Client: How does a binder grip a surface where greasy, aromatic side chains lie among charged ones? It has to cover the first kind without leaving the second buried and unpaired. My target is a Fis family transcriptional regulator from the Burkholderia cepacia complex.

The target sequence is: MDPIRARALSLEHHLALVALRTGQPSVDIIARLFNAIGAARFLHEAAHGQETPEQSRFEQAWRVLLECSNRMREGRPAAMNEADLVDLQKLVLLHDEQMATTPVHQLLAARHRLGHWLDQVAQFDWPSDDPATPIERCR

My starting minibinder, of 74 residues, is: QKKFFSSKEESQFESVEEFFIALFLVLFQVVRKLVPESNSPEEVKEAFKEMIDFFKQIVKKARKQNKDFEKEDQ

Modelled complex:
């Protein structure tokens, strides 16, 4: 990747972490981190497979972002605890290393895979009434 | 939805499926924590729907940002 572009993305991701630390997230901030973590996940899977200790950290990071977004929706303080912020920062730093060391076509492939995944999430028919229903629909 | 299961990328789809289930359980637990037991089933369902609608806003923004990323690689 172009080094100037990589540094600009890194800055955006770290500024998003600052927004979470100061309790000032937005939909845009959450979405940026969701994408960074997703790209990092798919790049990691391409390099190391899906059965690594890091897999649970990517999943937990997405859960933490979701919990933050729900506190935003309720108008409650959206600040994260320090342990969660440190874990998110580790993944953002991992992604900084990926952007510096991965050929651009592989970065694009991971983003393309993330885009397909997001399209599927967007089209997922979430039930409104019964916890058992999502399992049946996912089948 | 069936396309998830018909793909030859079975590890990816199993991981995505597990994420959907895990995400739903987190959303449901959050709703159950925030809605008092005295609330009607209708109030619980409405709170859950509102939370899902907000999550959809996040996904919509993430899709747009990801598409903009792909354009800038040219």
């Amino acid at each position: 990747m172009d080094p100037i572009r990589a540094r600009a993305l890194s800055l955006e991701h770290h500024l998003a972490l600052v927004a979470l630390r100061t309790g000032q997230p937005s939909v845009d901030i959450i979405a940026r981190l969701f994408n960074a973590i997703g790209a990092a996940r798919f790049l990691h899977e391409a390099a190391h497979g899906q059965e690594t200790p890091e897999q649970s950290r990517f999943e937990q990071a997405w859960r933490v972002l979701l919990e933050c977004s729900n506190r935003m929706r309720e108008g409650r303080p959206a600040a994260m605890n320090e342990a969660d912020l440190v874990d998110l920062q580790k993944l953002v730093l991992l992604h900084d290393e990926q952007m510096a060391t991965t050929p651009v076509h592989q970065l694009l492939a991971a983003r393309h895979r993330l885009g397909h995944w997001l399209d599927q999430v967007a089209q997922f028919d979430w039930p409104s009434d019964d916890p058992a229903t999502p399992i049946e629909r996912c089948r | 939805q069936k396309k998830f299961f018909s793909s030859k990328e079975e590890s990816q789809f199993e991981s995505v499926e597990e994420f959907f289930i895990a995400l739903f359980l987190v959303l449901f637990q959050v709703v159950r924590k925030l809605v008092p037991e005295s609330n009607s089933p209708e109030e619980v369902k409405e709170a859950f729907k509102e939370m899902i609608d907000f999550f959809k806003q996040i996904v919509k923004k993430a899709r747009k940002q990801n598409k903009d990323f792909e354009k800038e690689d040219q």

Consultant: This design approaches that problem with two helices laid against the target. The structures and binding outcomes here are all computed, not measured. Each candidate carries changes to the binder and is compared with the parent, the best design so far.

Client: Binder Phe4 has no steady contact, while Phe19 rests on target Trp62 and Trp117. Is binding diminished in the Phe4Leu/Phe19Tyr candidate?

Consultant: No, it is predicted to be undiminished, though no better, so the parent stays. Leu4 finds no partner, and Tyr19 meets the same tryptophans, probably because the aromatic ring is preserved.

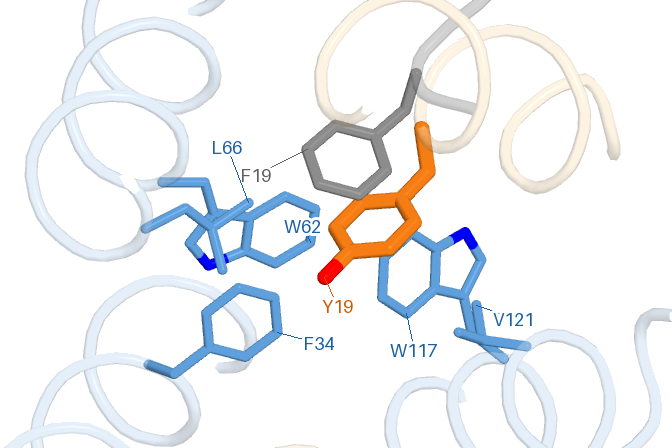
Phe19Tyr near target Trp62 and Trp117, with the old side chain gray, the new one orange and target residues blue. Here and below, any dashes link polar atoms that lie close in one sampled model; only those that persist from model to model count as bonds in the text.

Client: Binder Ala62 sits against target Ala31 and Leu118, its backbone bonded to Asn35. Binder Asn66 hydrogen-bonds to target Arg111. Is Ala62Thr/Asn66Ala worth synthesizing for tighter binding?

Consultant: No, it is predicted to bind far worse. No reliable pose emerges, so the new contacts are unknown. Alanine cannot make asparagine's side-chain hydrogen bonds, a plausible cause, but neither change is isolated.

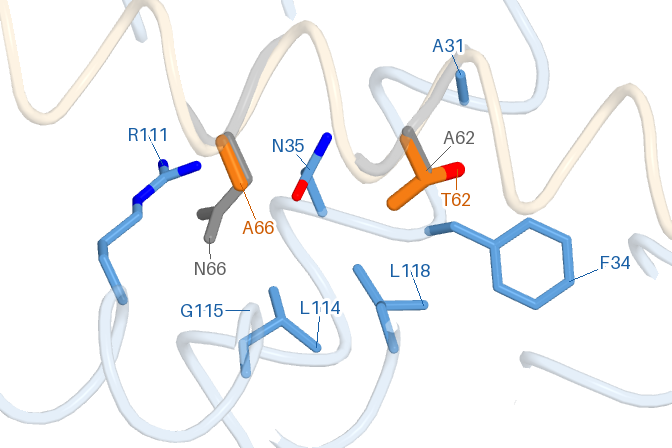
Ala62Thr/Asn66Ala near target Ala31, Asn35, Arg111 and Leu118.

Client: Say we engineer Phe4His/Phe28Tyr, where only Phe28 touches the target, at Pro131. Gain, loss, or no real change?

Consultant: No real change is predicted. His4 is unengaged and Tyr28 still lies on target Pro131, which seems to accept either ring.

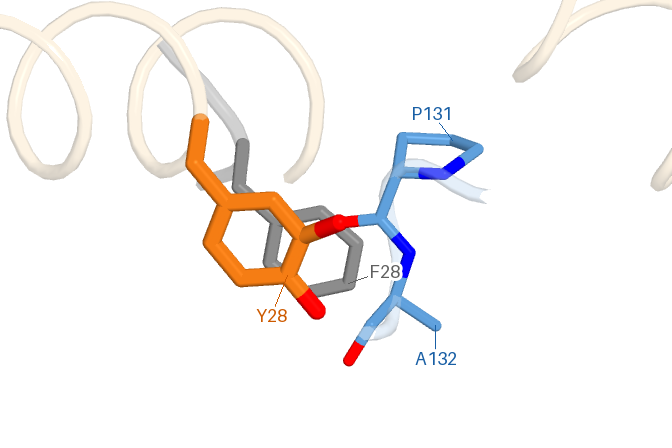
Phe28Tyr beside target Pro131 and Ala132.

Client: Binder Gln1 and Phe4 lie in a loop without steady target contacts. Is Gln1Met/Phe4Gln tolerated without loss of affinity?

Consultant: Yes, with predicted affinity about unchanged. Neither new residue settles on the target, which likely explains the tolerance.

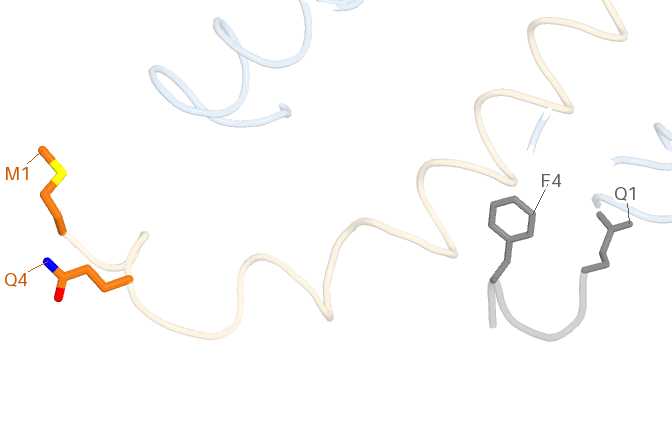
Gln1Met/Phe4Gln, with the old binder laid onto the new pose and no target residue close enough to draw.

Client: Binder Ser15 has no partner, and Asp73 leans on target Leu108. Is binding gained or reduced with Ser15Glu/Asp73Arg?

Consultant: Neither, by prediction. Glu15 forms a salt bridge with target Arg113 but sits near target Glu45. Arg73 touches target Val104 and Leu108 but approaches Arg5. Like-charge repulsion may cancel the new attractions.

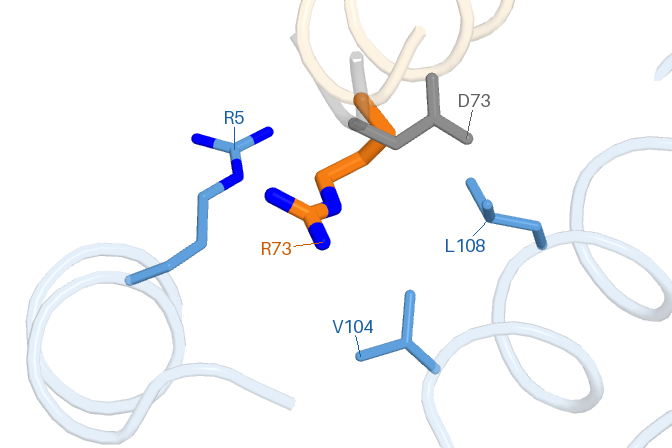
Asp73Arg near target Arg5, Val104 and Leu108.

Client: Binder Gln65 hydrogen-bonds to target Asp28, Arg32 and Asn35, as binder Asn66 does to target Arg111. Does Gln65Tyr/Asn66Trp reduce the binder's hold?

Consultant: Yes, the predicted hold is greatly reduced, and the binder cannot be placed with confidence. Bulky rings probably cannot reproduce the amides' bonds, including those to the target's backbone.

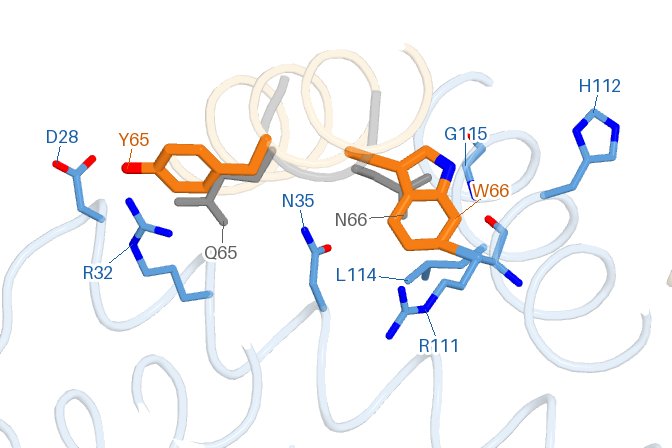
Gln65Tyr/Asn66Trp near target Asp28, Arg32, Asn35 and Arg111.

Client: Binder Lys2 is unengaged, and Glu70 bonds to the backbone of target His112. Is binding diminished in Lys2Gln/Glu70Gly?

Consultant: No, modelled binding is about the same. Gln2 stays free and Gly70 only grazes target Leu108, so that hydrogen bond appears dispensable.

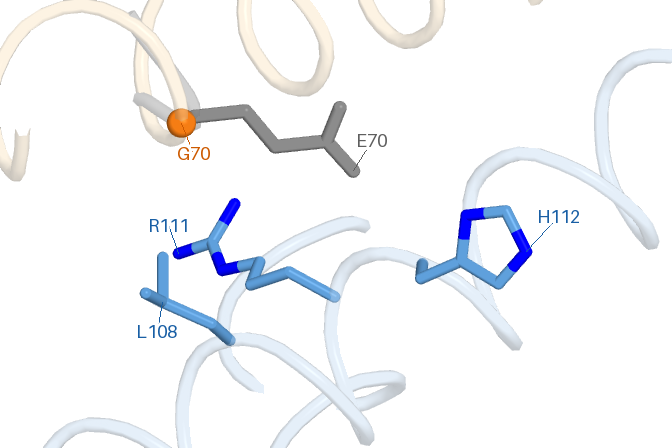
Glu70Gly near target Leu108, Arg111 and His112.

Client: The parent is still the starting design, with Ser11 free and Asp73 against target Leu108. Is Ser11Glu/Asp73Asn worth synthesizing?

Consultant: Yes, likely worth it: predicted binding improves, and this becomes the parent. Glu11 makes no steady contact, while Asn73 keeps target Leu108 and hydrogen-bonds to Arg5. A neutral amide may suit a spot between a leucine and an arginine, though either change could contribute.

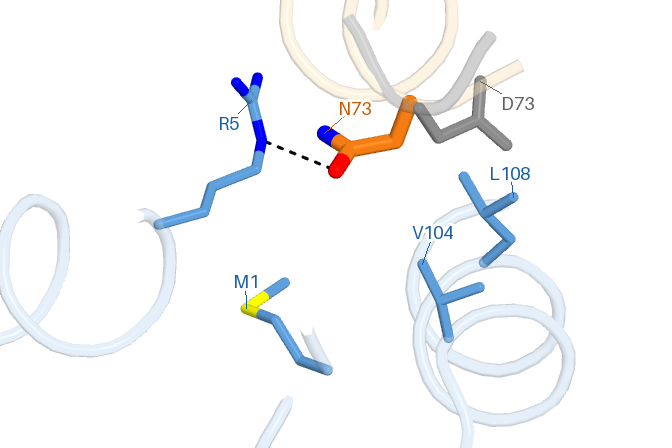
Asp73Asn near target Arg5 and Leu108.

Client: Binder Ala22 makes no lasting contact, and Phe55 meets target Leu66, Val121 and Trp126. Say we engineer Ala22Ile/Phe55Leu. Gain, loss, or no real change?

Consultant: A predicted gain, and both changes carry forward. Ile22 reaches target Glu59 and Arg63, probably along their hydrocarbon stems, and Leu55 retains target Leu66 and Trp126. The pose shifts, bringing binder Ser15 and Val16 to target Trp117 and pairing binder Glu18 with target Arg41. Adding bulk on one helix while trimming the other may seat the binder better.

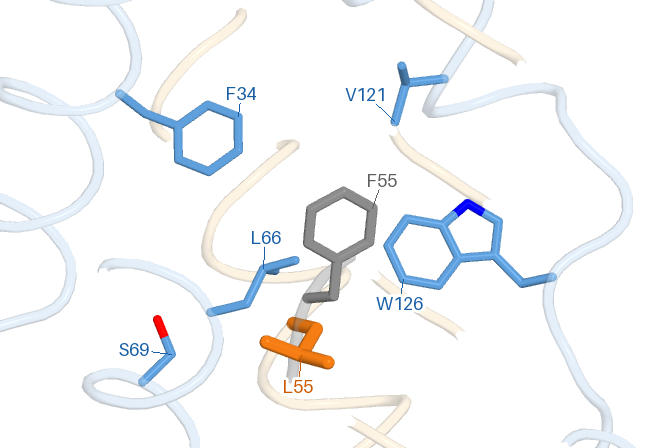
Phe55Leu near target Leu66, Val121 and Trp126.

Client: Binder Lys2 remains free, while Phe69 nestles among target Leu9, Leu108 and Arg111. Is Lys2Glu/Phe69Lys tolerated without loss of affinity?

Consultant: No, predicted affinity falls. Glu2 has no partner. Lys69 keeps target Leu9 and Arg111 and pairs with Glu12, but loses Leu108. The salt bridge seemingly cannot replace a ring covering leucines.

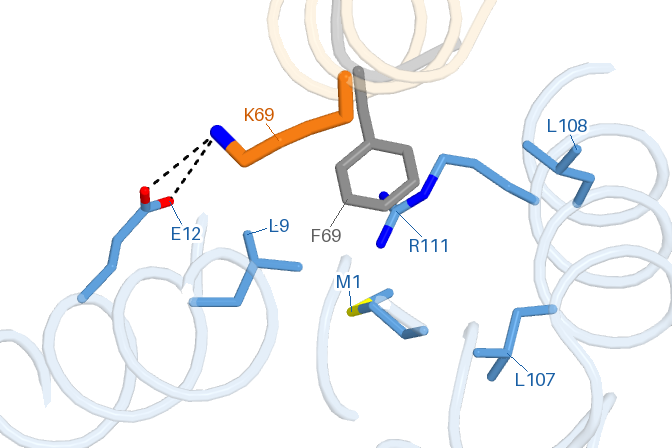
Phe69Lys near target Leu9, Glu12, Leu108 and Arg111.

Client: Binder Glu10 is unengaged, and Phe48 now lies along the target loop, touching Pro127 through Pro131 and also Pro134. Is binding gained or reduced with Glu10Pro/Phe48Tyr?

Consultant: Reduced, by prediction. Tyr48 bonds to the backbone of target Pro127 but otherwise keeps only Ser128 and Pro131. Its hydroxyl may disturb the fit, or Pro10, which has no steady target contact, may strain the binder's first helix.

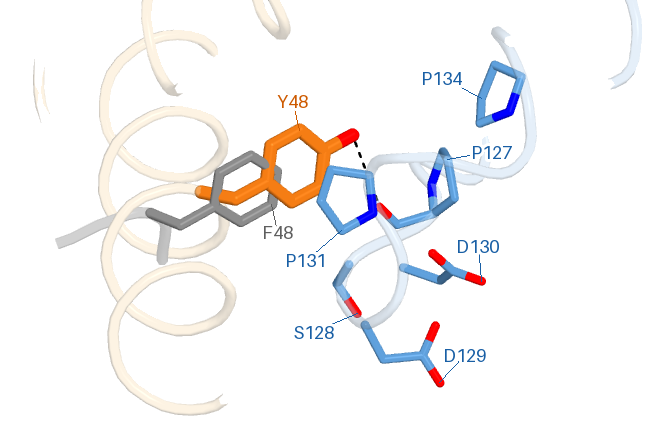
Phe48Tyr near target Pro127, Ser128, Pro131 and Pro134.

Client: Binder Ser7 is free, and Ala47 just brushes target Arg73. Does Ser7Lys/Ala47Glu reduce the hold?

Consultant: No, the predicted hold becomes firmer, making this the parent. Lys7 stays free, while Glu47 forms a salt bridge with target Arg73. A longer, oppositely charged side chain is the likeliest explanation, although it is not tested alone.

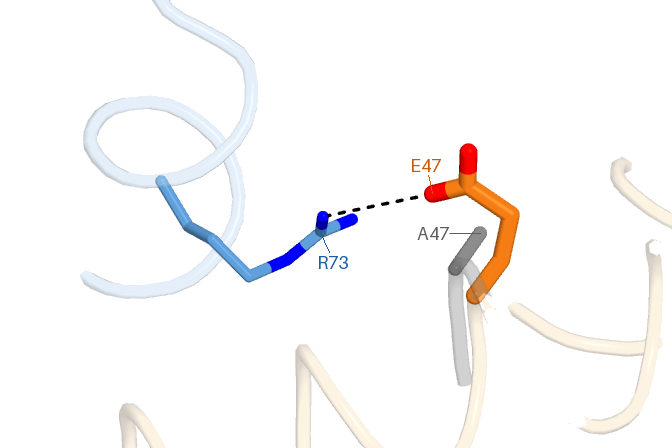
Ala47Glu beside target Arg73.

Client: Binder Leu23 touches target Leu66 and Trp126, and binder Phe48 lines the target loop. Binder Arg63 and Asn66 bond to target Asp119 and Arg111, respectively. Is binding diminished in Leu23Ala/Phe48Tyr/Arg63Asn/Asn66Ala?

Consultant: Yes, predicted binding is greatly diminished. Both alanines scarcely reach the target, Tyr48 covers less of the loop, and Asn63 makes a hydrogen bond to target Asp119 in place of a salt bridge. Lost packing and lost polar bonds probably add up.

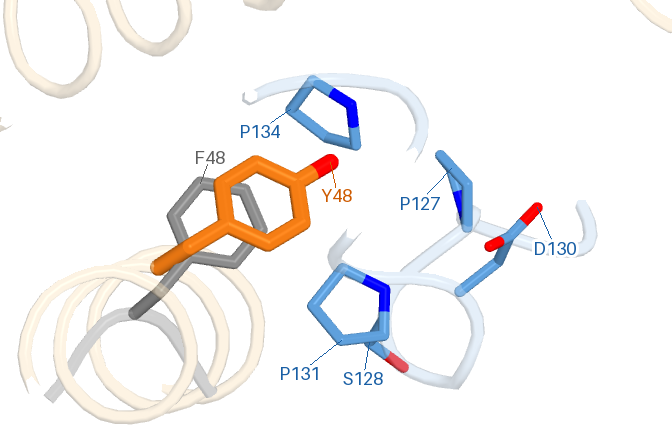
Phe48Tyr near target Pro127, Ser128, Asp130 and Pro134.

Client: Binder Lys45 rests on target Pro131, and binder Lys61 on target Val27, Asp28 and Ala31. Is Lys45Val/Lys61Thr worth synthesizing?

Consultant: No, it is expected to bind worse. Val45 loses contact, while Thr61 keeps the same neighbors. Both sites lie near target aspartates, so the lysines' charge may matter along with their reach.

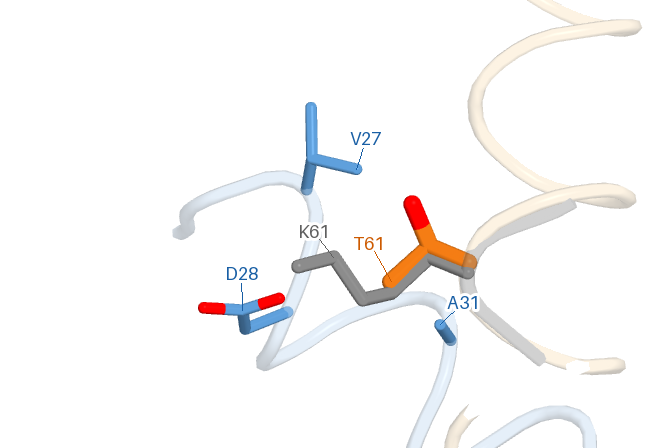
Lys61Thr near target Val27, Asp28 and Ala31.

Client: Binder Val30 skims target Asn70, and binder Glu70 meets target Arg111 and hydrogen-bonds to His112. Say we engineer Val30Ala/Glu70Leu. Gain, loss, or no real change?

Consultant: No real change is predicted. Ala30 still skims target Asn70, and Leu70 touches target Arg111 and His112 without the bond, again suggesting that it adds little.

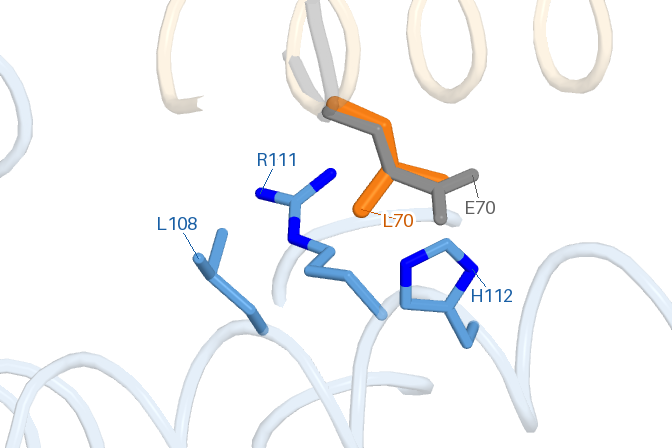
Glu70Leu near target Leu108, Arg111 and His112.

Client: Binder Glu18 and Arg63 pair with target Arg41 and Asp119. Binder Phe48 lines the loop, and Gln65 bonds to target Asp28, Arg32 and Asn35. Is Glu18Ser/Phe48Gln/Arg63Met/Gln65Leu tolerated without loss of affinity?

Consultant: No, computed affinity drops, and the pose shifts. Ser18 and Gln48 disengage. Met63 and Leu65 still touch the target but lose the salt bridge and hydrogen bonds, suggesting that greasy contact alone is insufficient there. The four effects cannot be separated.

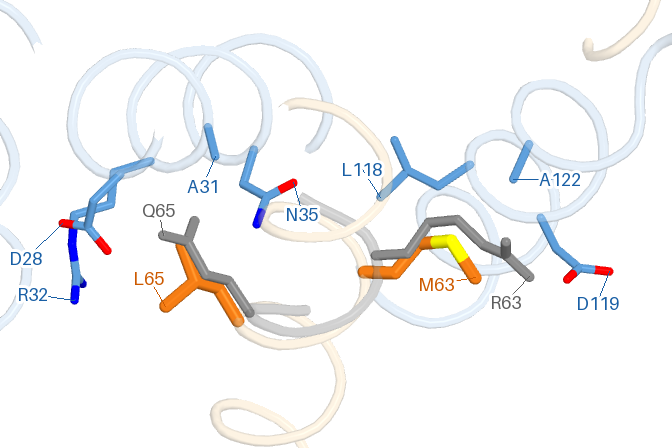
Gln65Leu/Arg63Met near target Asp28, Arg32, Asn35 and Asp119.

Client: Binder Lys45 touches target Pro131, and binder Phe54 sits among target Val27, Ser69, Met72 and Arg73. Is binding gained or reduced with Lys45Ala/Phe54Tyr?

Consultant: Predicted binding is reduced. Ala45 loses contact, while Tyr54 keeps the same partners. Both candidates lacking Lys45 fare worse, which points toward that lysine, though the added hydroxyl may also carry a cost.

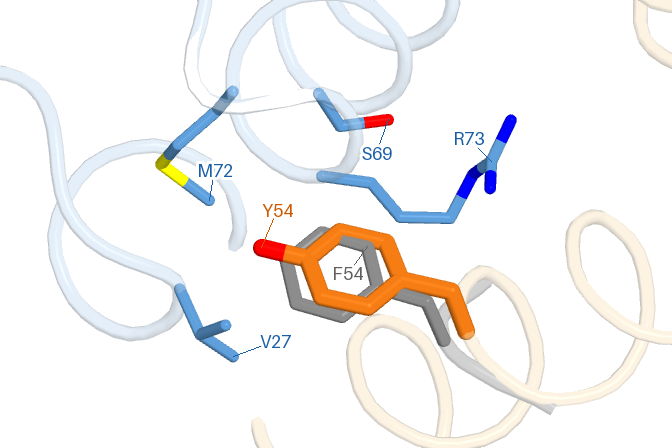
Phe54Tyr near target Val27, Ser69, Met72 and Arg73.

Client: Binder Gln12 is free, and Ser15 bonds to target Trp117 and Gln120. Binder Ala62 meets target Ala31, Asn35 and Leu118, and binder Phe69 meets target Leu9, Leu108 and Arg111. Does Gln12Asn/Ser15Leu/Ala62Thr/Phe69Trp reduce the hold?

Consultant: No, the predicted hold becomes firmer, and this is the new parent. Asn12 bonds to target Arg113 and touches Trp117. Binder Leu15 covers target Phe42 and Trp117, and binder Trp69 adds target Met1 and Leu107. Broader hydrophobic coverage probably helps, but no single change can claim the credit. Thr62 keeps alanine's contacts, suggesting that the earlier Ala62Thr/Asn66Ala loss stems mainly from removing Asn66.

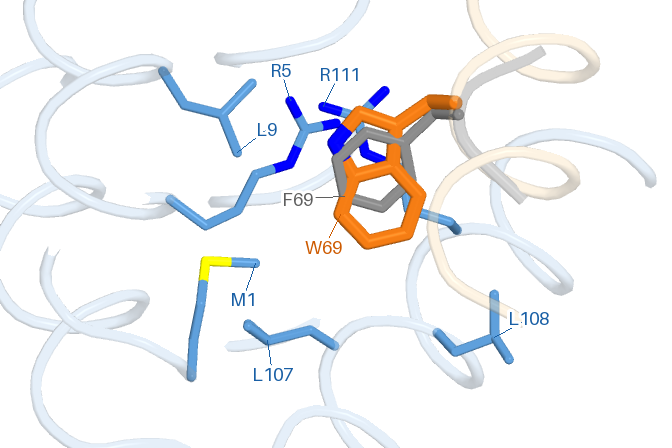
Phe69Trp near target Met1, Leu9, Leu107, Leu108 and Arg111.

Client: Binder Lys8 and Gln74 only graze target Arg113 and Leu108, respectively. Is binding diminished in Lys8Asn/Gln74Asn?

Consultant: No, predicted binding is about the same, so the parent stays. Both asparagines keep those glancing contacts, probably too slight to matter.

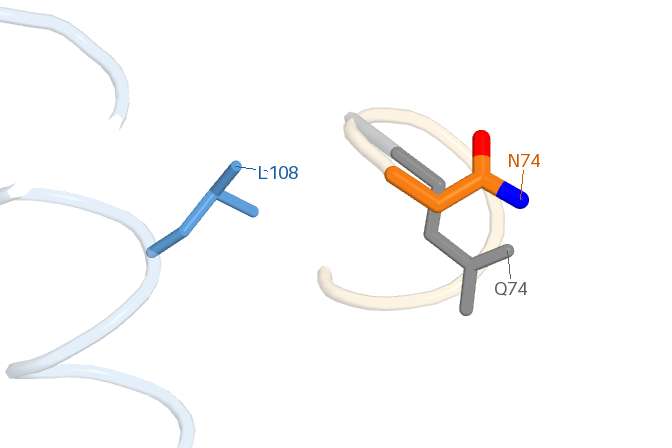
Gln74Asn beside target Leu108.

Client: Which design is best overall?

Consultant: The one combining Ser11Glu/Asp73Asn, Ala22Ile/Phe55Leu, Ser7Lys/Ala47Glu and Gln12Asn/Ser15Leu/Ala62Thr/Phe69Trp. It is predicted to bind far better than the start, with a confidently modelled interface.

Its sequence is: QKKFFSKKEEENFELVEEFFIILFLVLFQVVRKLVPESNSPEEVKEEFKEMIDFLKQIVKKTRKQNKDWEKENQ

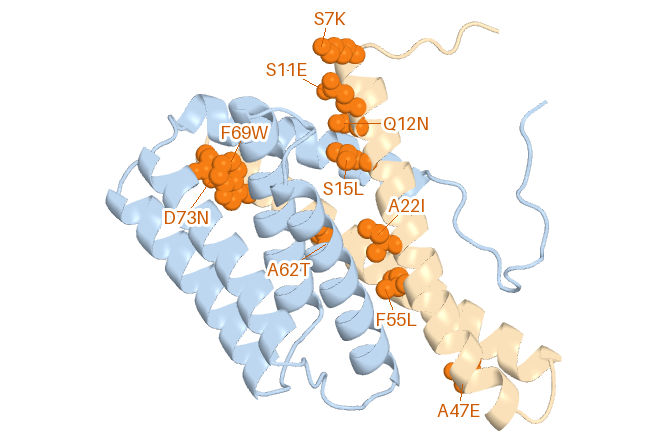
The whole final complex, with the target pale blue, the binder pale orange and side chains that differ from the start as orange spheres.

Client: So what does this target want from a binder?

Consultant: The predictions favor a broad hydrophobic face. Binder Leu15, Phe19, Ile22, Leu23 and Leu55 together cover target Phe42, Trp62, Leu66, Trp117 and Trp126. They also favor phenylalanine at binder position 48, along the proline-rich target loop, and a large aromatic at 69, against target Leu9 and Leu108.

Around that face, they favor matched polar groups. Binder Gln65 and Asn66 offer amides to the target's backbone, and every large predicted loss includes replacing Asn66. Binder Glu18, Glu47 and Arg63 pair with target Arg41, Arg73 and Asp119, respectively, while binder Lys45 reaches the loop. Because the changes come in groups, these individual roles remain inferences.

The predictions show little to gain from the changes tried at binder positions 4 and 70. They disfavor removing those amides or salt bridges, shortening Lys45, putting lysine at 69, or making position 48 more polar.